Client: The target is a thioesterase domain-containing protein from Paenibacillus: MTHWDEILKKSEQLYWGLLGCRLIASEQDYITIGLTATPQHLNHMHIVHGGVQMSMMDQVMGMLSMAIQDGQPCVTTNMNTHFVESMKEGELFATARILHLSGRTVTLQAEVSNEQGVVGAISTATFIATRK

The starting minibinder is: MSPAEIERAKEEVRRAVREAFERYLRDALELSRRYESGELSKEEWLAENDRAWERYWREYERLDARMDELEAL

Consultant: All structures here are modelled, and their effects on binding are predicted rather than measured.

Client: What does the swap S32T do in the binder's first helix?

Consultant: It is predicted to be advantageous. Serine hydrogen-bonds to the backbone of target L23. Threonine keeps that bond and also rests against target R22 and L23, so its extra methyl group probably adds packing without sacrificing the hydroxyl. This design becomes the baseline.

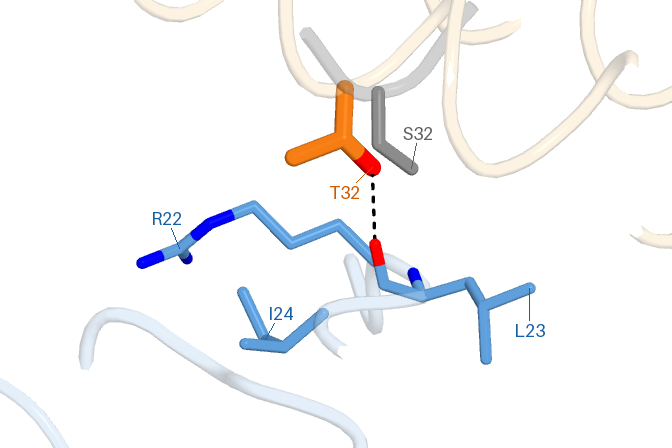
S32T beside target R22, L23 and I24, with the old side chain gray, the new one orange and the target's residues blue. Each close-up shows one of several predicted models, with close polar atoms joined by dashes; the text counts only contacts that most of the models share.

Client: What about K42Y+D64N, in the second helix?

Consultant: The pair is predicted to be damaging, so the baseline stays. K42 has no stable contact, and tyrosine only grazes target G17 and G20. D64 forms a salt bridge with target R131, which neutral asparagine reduces to a hydrogen bond. The lost charge is a plausible cause, though this design doesn't separate the swaps.

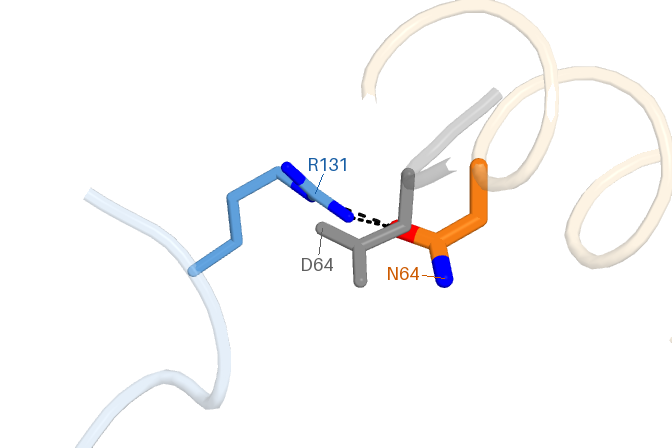
D64N beside target R131.

Client: And K42Y+W45F?

Consultant: That is predicted to be very damaging, and neither swap is kept. W45 lies against target C21 and R22, while K42 has no regular partner. The variant has no reliable placement on the target, so its new contacts are unknown and the cause remains open.

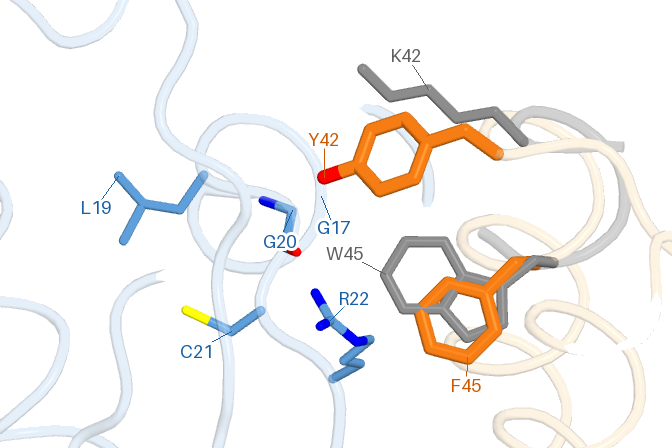
K42Y+W45F overlaid on the baseline pose, near target G17, G20, C21 and R22.

Client: How does K42Y+D50G fare?

Consultant: This design is predicted to be advantageous and becomes the baseline. Y42 again just brushes target G17 and G20, while glycine gives up the contact D50 makes with target E12. Removing an acid from beside another acid may relieve repulsion, but neither swap can take sole credit.

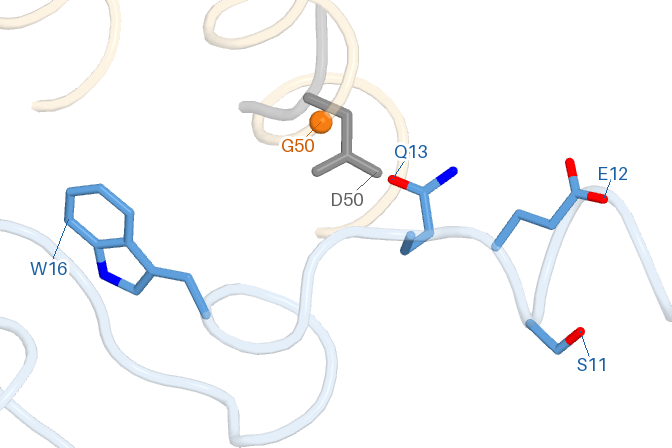
D50G with target S11, E12, Q13 and W16.

Client: What does D64N do alone?

Consultant: On this baseline it is predicted to be severely damaging, so D64 stays. In place of a complex with a salt bridge to target R131, there is no convincing bound arrangement. Asparagine is close to aspartate in size, which suggests that the negative charge is what matters.

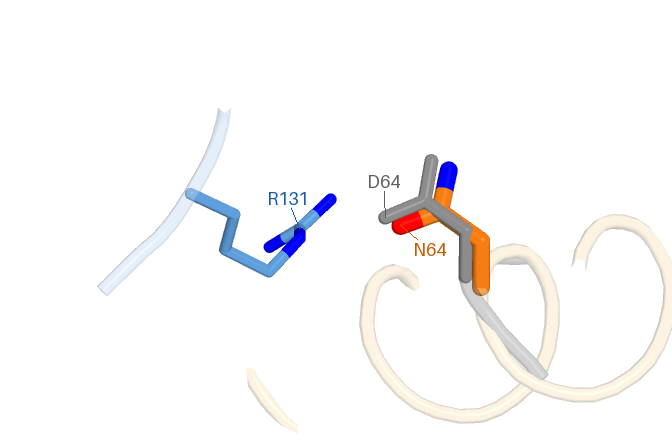
D64N superimposed on the baseline pose, next to target R131.

Client: What happens with W45S+A47Y+W53V+E59A?

Consultant: Together they are predicted to be advantageous, and all four carry forward. W45 gives up its packing against target G20, C21 and R22, and W53 its contact with target M66. Positions 47 and 59 have no stable contact before or after.

The gain appears at binder Y42, which now settles against target G20 and hydrogen-bonds to the backbone of target C21. Shrinking residue 45 may give the tyrosine room on that patch, although that is only an inference with four swaps at once.

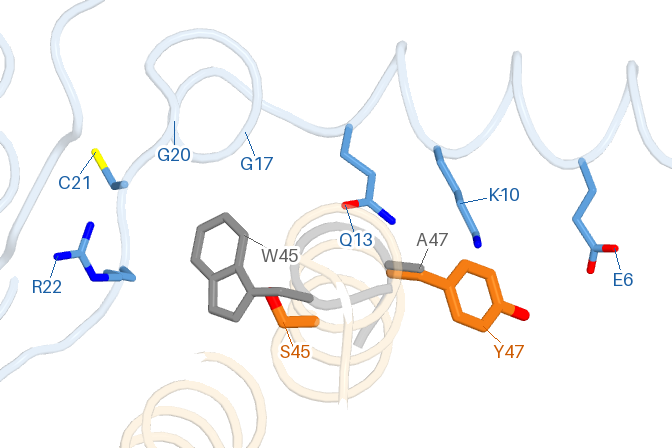
W45S+A47Y with target E6, K10, G20, C21 and R22.

Client: How about V17K+L25K+A28V+L46A?

Consultant: The set is predicted to be highly damaging and is dropped. In the baseline, V17 meets target G71, A28 meets target L23 and L46 meets target G17, while L25 skims target L23, S26, M63 and A67. The variant cannot be placed with confidence. Lysines may be costly at these largely nonpolar contacts, but crowding at 28 or lost packing at 46 could also contribute.

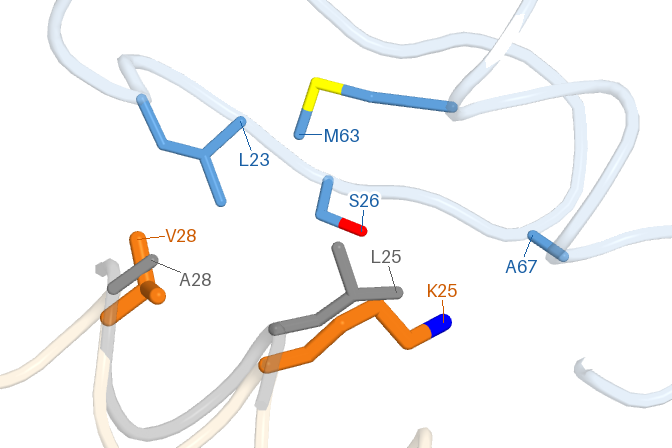
L25K+A28V overlaid on the baseline pose, with target L23, S26, M63 and A67.

Client: What comes of R14A+R18I?

Consultant: A strongly damaging effect is predicted, leaving the baseline unchanged. R14 hardly reaches target D70, whereas R18 holds it through packing, a salt bridge and a hydrogen bond between backbones. No dependable complex emerges after the swaps. Isoleucine could in principle keep the backbone bond but cannot pair with the acid, making R18I the likelier cause.

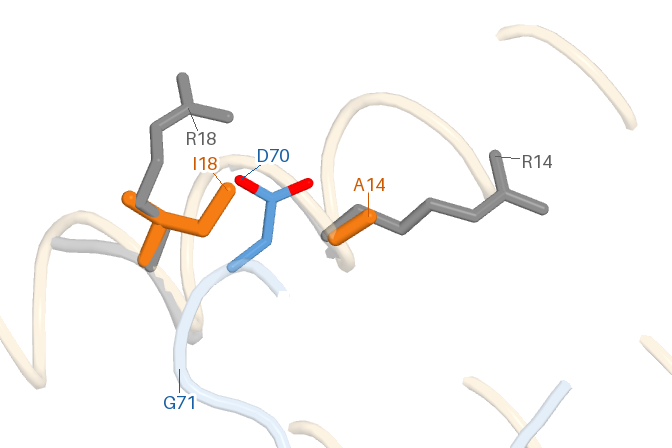
R14A+R18I set on the baseline pose, beside target D70 and G71.

Client: And R14N?

Consultant: It is predicted to be tolerated, with essentially no change, so the baseline keeps R14. Arginine only grazes target D70, and asparagine grazes target D70 and Q72. This peripheral position doesn't seem to need its positive charge.

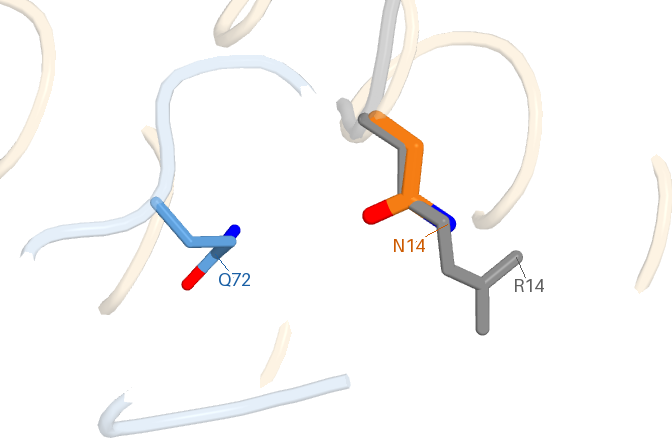
R14N near target Q72.

Client: Where does V17N+R18W+L46Y+Y47Q lead?

Consultant: To a design whose swaps are predicted to be very damaging, and it is set aside. It alters V17 against target G71, R18 against target D70 and L46 against target G17, along with Y47, which has no steady partner. The new arrangement is uncertain. Losing the salt bridge or forcing large rings into close contacts could each be responsible.

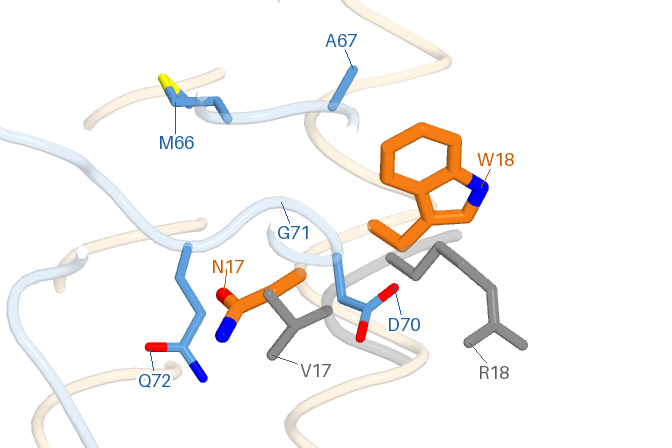
V17N+R18W with target M66, A67, D70, G71 and Q72.

Client: What is the prediction for L29F+Y35Q?

Consultant: Severely damaging, so the baseline holds. L29 lies along the target strand at L23, I24 and A25, and Y35 leans on target R22. The variant yields no trustworthy contacts. A rigid phenyl ring may fit that strand poorly, or glutamine may fail to replace the broad face tyrosine offers the arginine.

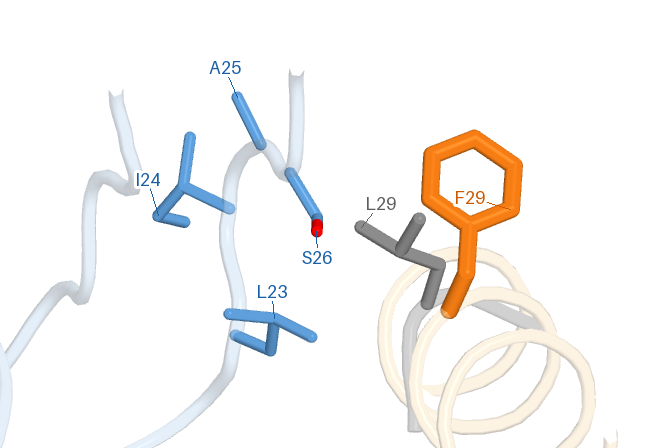
L29F superimposed on the baseline pose, along target L23, I24, A25 and S26.

Client: How does F21L+D64Y compare?

Consultant: It is predicted to be highly damaging and isn't adopted. F21 nestles among target M63, M66, A67 and G71, while D64 makes a salt bridge and a backbone hydrogen bond with target R131. No clear binding mode remains. Tyrosine removes the charge, as D64N does, so the cost of the smaller leucine at 21 can't be judged separately.

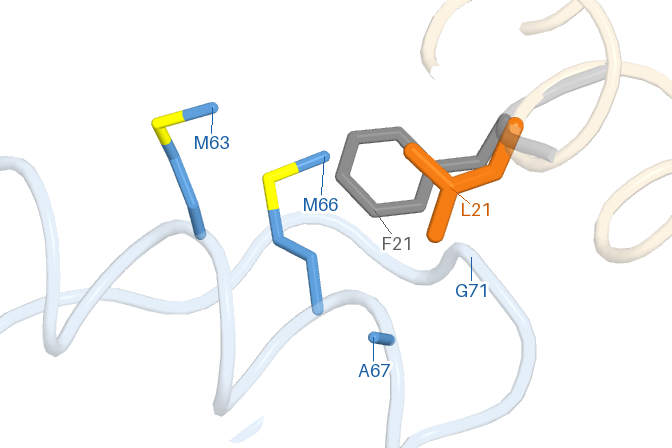
F21L overlaid on the baseline pose, among target M63, M66, A67 and G71.

Client: What about V17L+Y47V?

Consultant: These swaps are predicted to be advantageous, and both join the baseline. V17 touches target G71, and the longer leucine reaches target Q72 as well. Position 47 goes from no stable contact to a faint one with target E6 and K10. Better coverage of the target loop is a reasonable explanation, though V17L isn't isolated.

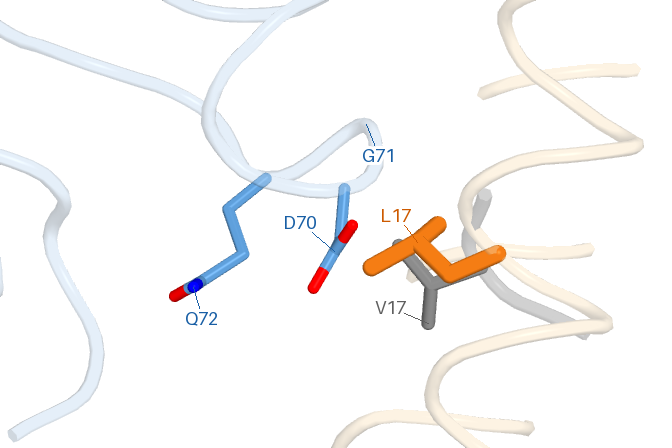
V17L beside target D70, G71 and Q72.

Client: And T32D+Y42L?

Consultant: The pair is predicted to be very damaging, so T32 and Y42 remain. Both hydrogen-bond to the target backbone, T32 at L23 and Y42 at G20 and C21, and both add packing. The variant has no credible docked position. Leucine lacks tyrosine's hydroxyl, and charged aspartate cannot donate a hydrogen bond as threonine can, so either could break an anchor.

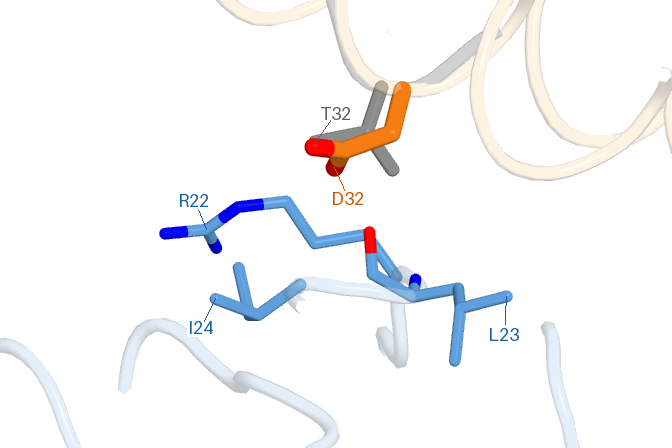
T32D set on the baseline pose, beside target R22, L23 and I24.

Client: What does E36R+Y42S+N49V+D64Q do?

Consultant: It is predicted to be strongly damaging, and nothing carries forward. In the baseline, E36 pairs with target R22, D64 pairs with target R131, Y42 holds target G20 and C21, and N49 brushes target W16. The new contacts are unresolved. Arginine at 36 would face a like charge, glutamine cannot make a salt bridge, and serine is probably too short to replace Y42.

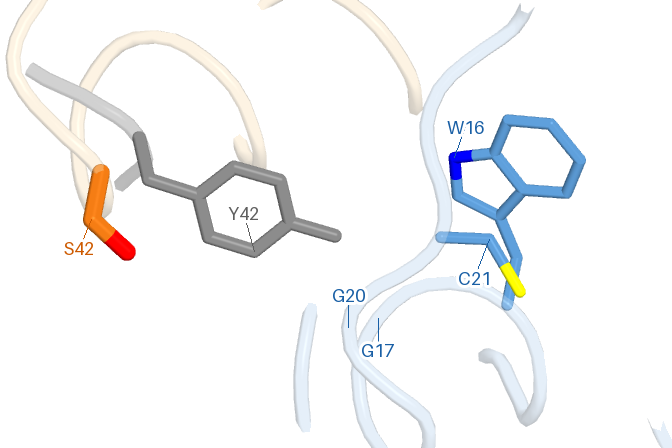
Y42S overlaid on the baseline pose, with target W16, G17, G20 and C21.

Client: How about R18H+D64Q?

Consultant: Here too the swaps are predicted to be severely damaging, and the baseline stands. R18 and D64 form salt bridges with target D70 and R131 respectively, and the variant finds no reliable fit. Histidine is mostly neutral and glutamine is uncharged, so both charge pairs are probably lost.

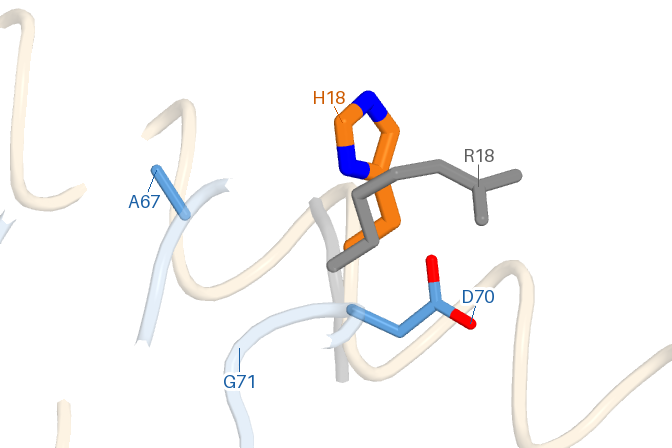
R18H superimposed on the baseline pose, near target A67, D70 and G71.

Client: And N49V+D64Q?

Consultant: This is predicted to be highly damaging and is also discarded. N49 only skims target W16, whereas D64 is closely engaged with target R131. The variant's placement is too uncertain to inspect. The result for D64N points toward the missing charge, without clearing N49V.

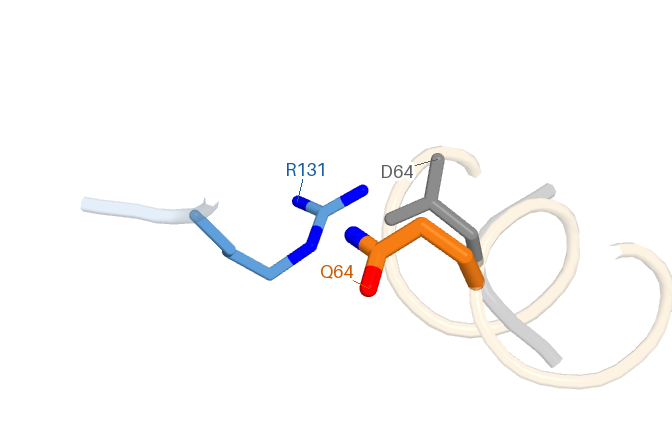
D64Q set on the baseline pose, next to target R131.

Client: What happens with L29R+T32D+Y42K+D68E?

Consultant: The combination is predicted to be very damaging, so the baseline is unchanged. L29 and T32 sit on the target strand around L23, Y42 holds the adjoining loop, and D68 pairs with target R131. No convincing complex is left. Three new charges at sites of packing and backbone bonding seem a likelier cause than D68E, which keeps its acid.

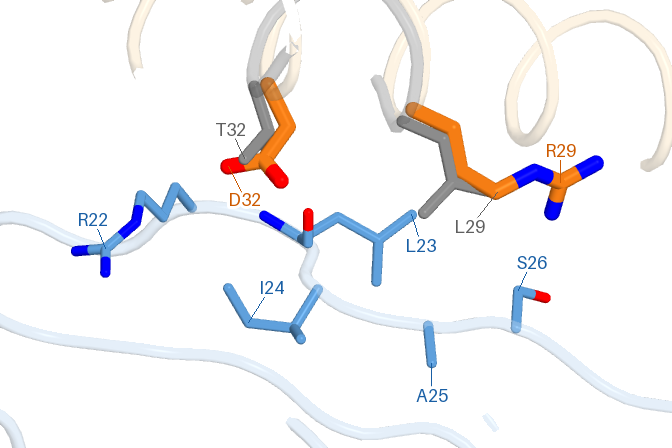
L29R+T32D overlaid on the baseline pose, along target R22 to S26.

Client: How does L17V+N49L fare?

Consultant: It is predicted to be strongly damaging and is not kept. Valine retains target G71 but loses target Q72, while L49 turns a glancing contact with target W16 into real packing. Elsewhere, binder L25 loses its packing against target L23, and binder Y42 its hydrogen bond to the backbone of target G20. The swaps may shift the binder, so that one local gain comes with losses across the interface.

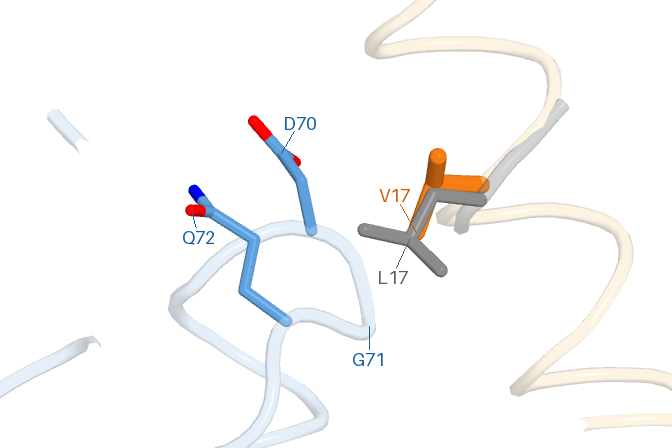
L17V beside target D70, G71 and Q72.

Client: Which design is best overall?

Consultant: The baseline carrying V17L+S32T+K42Y+W45S+A47V+D50G+W53V+E59A relative to the start. It is predicted to be far better than the starting design, with a confidently modelled interface. Its sequence is: MSPAEIERAKEEVRRALREAFERYLRDALELTRRYESGELSYEESLVENGRAVERYWRAYERLDARMDELEAL

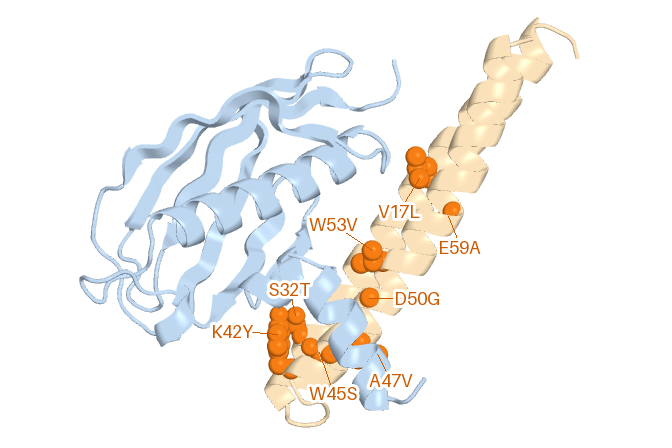
The whole final complex, with the target pale blue, the binder pale orange and the side chains that differ from the start as orange spheres.

Client: So what does this target want from a binder?

Consultant: The predictions favor nonpolar packing flanked by matched charges. Binder F21 covers target M63, M66 and A67, and L17 covers target G71 and Q72. Binder L25, A28 and L29 gather around target L23. Aromatic side chains extend this surface, with Y35 on target R22, Y56 on target M66, and W57 and Y60 on target P73, though those last three binder positions are never varied.

They also favor hydroxyl-bearing side chains that both pack and bond to the target backbone, namely T32 and Y42. For charge, binder D64, D68 and E71 surround target R131, while R18 pairs with target D70, E36 with target R22 and R51 with target E6. The evidence is cleanest for threonine at 32 and aspartate at 64, since single swaps support them.

The predictions argue against neutralizing D64 and, less directly, against removing R18, shortening Y42 or putting charges into the packed face. Binder position 14 accepts asparagine, and small residues can replace the tryptophans at 45 and 53, at least in the combination seen here.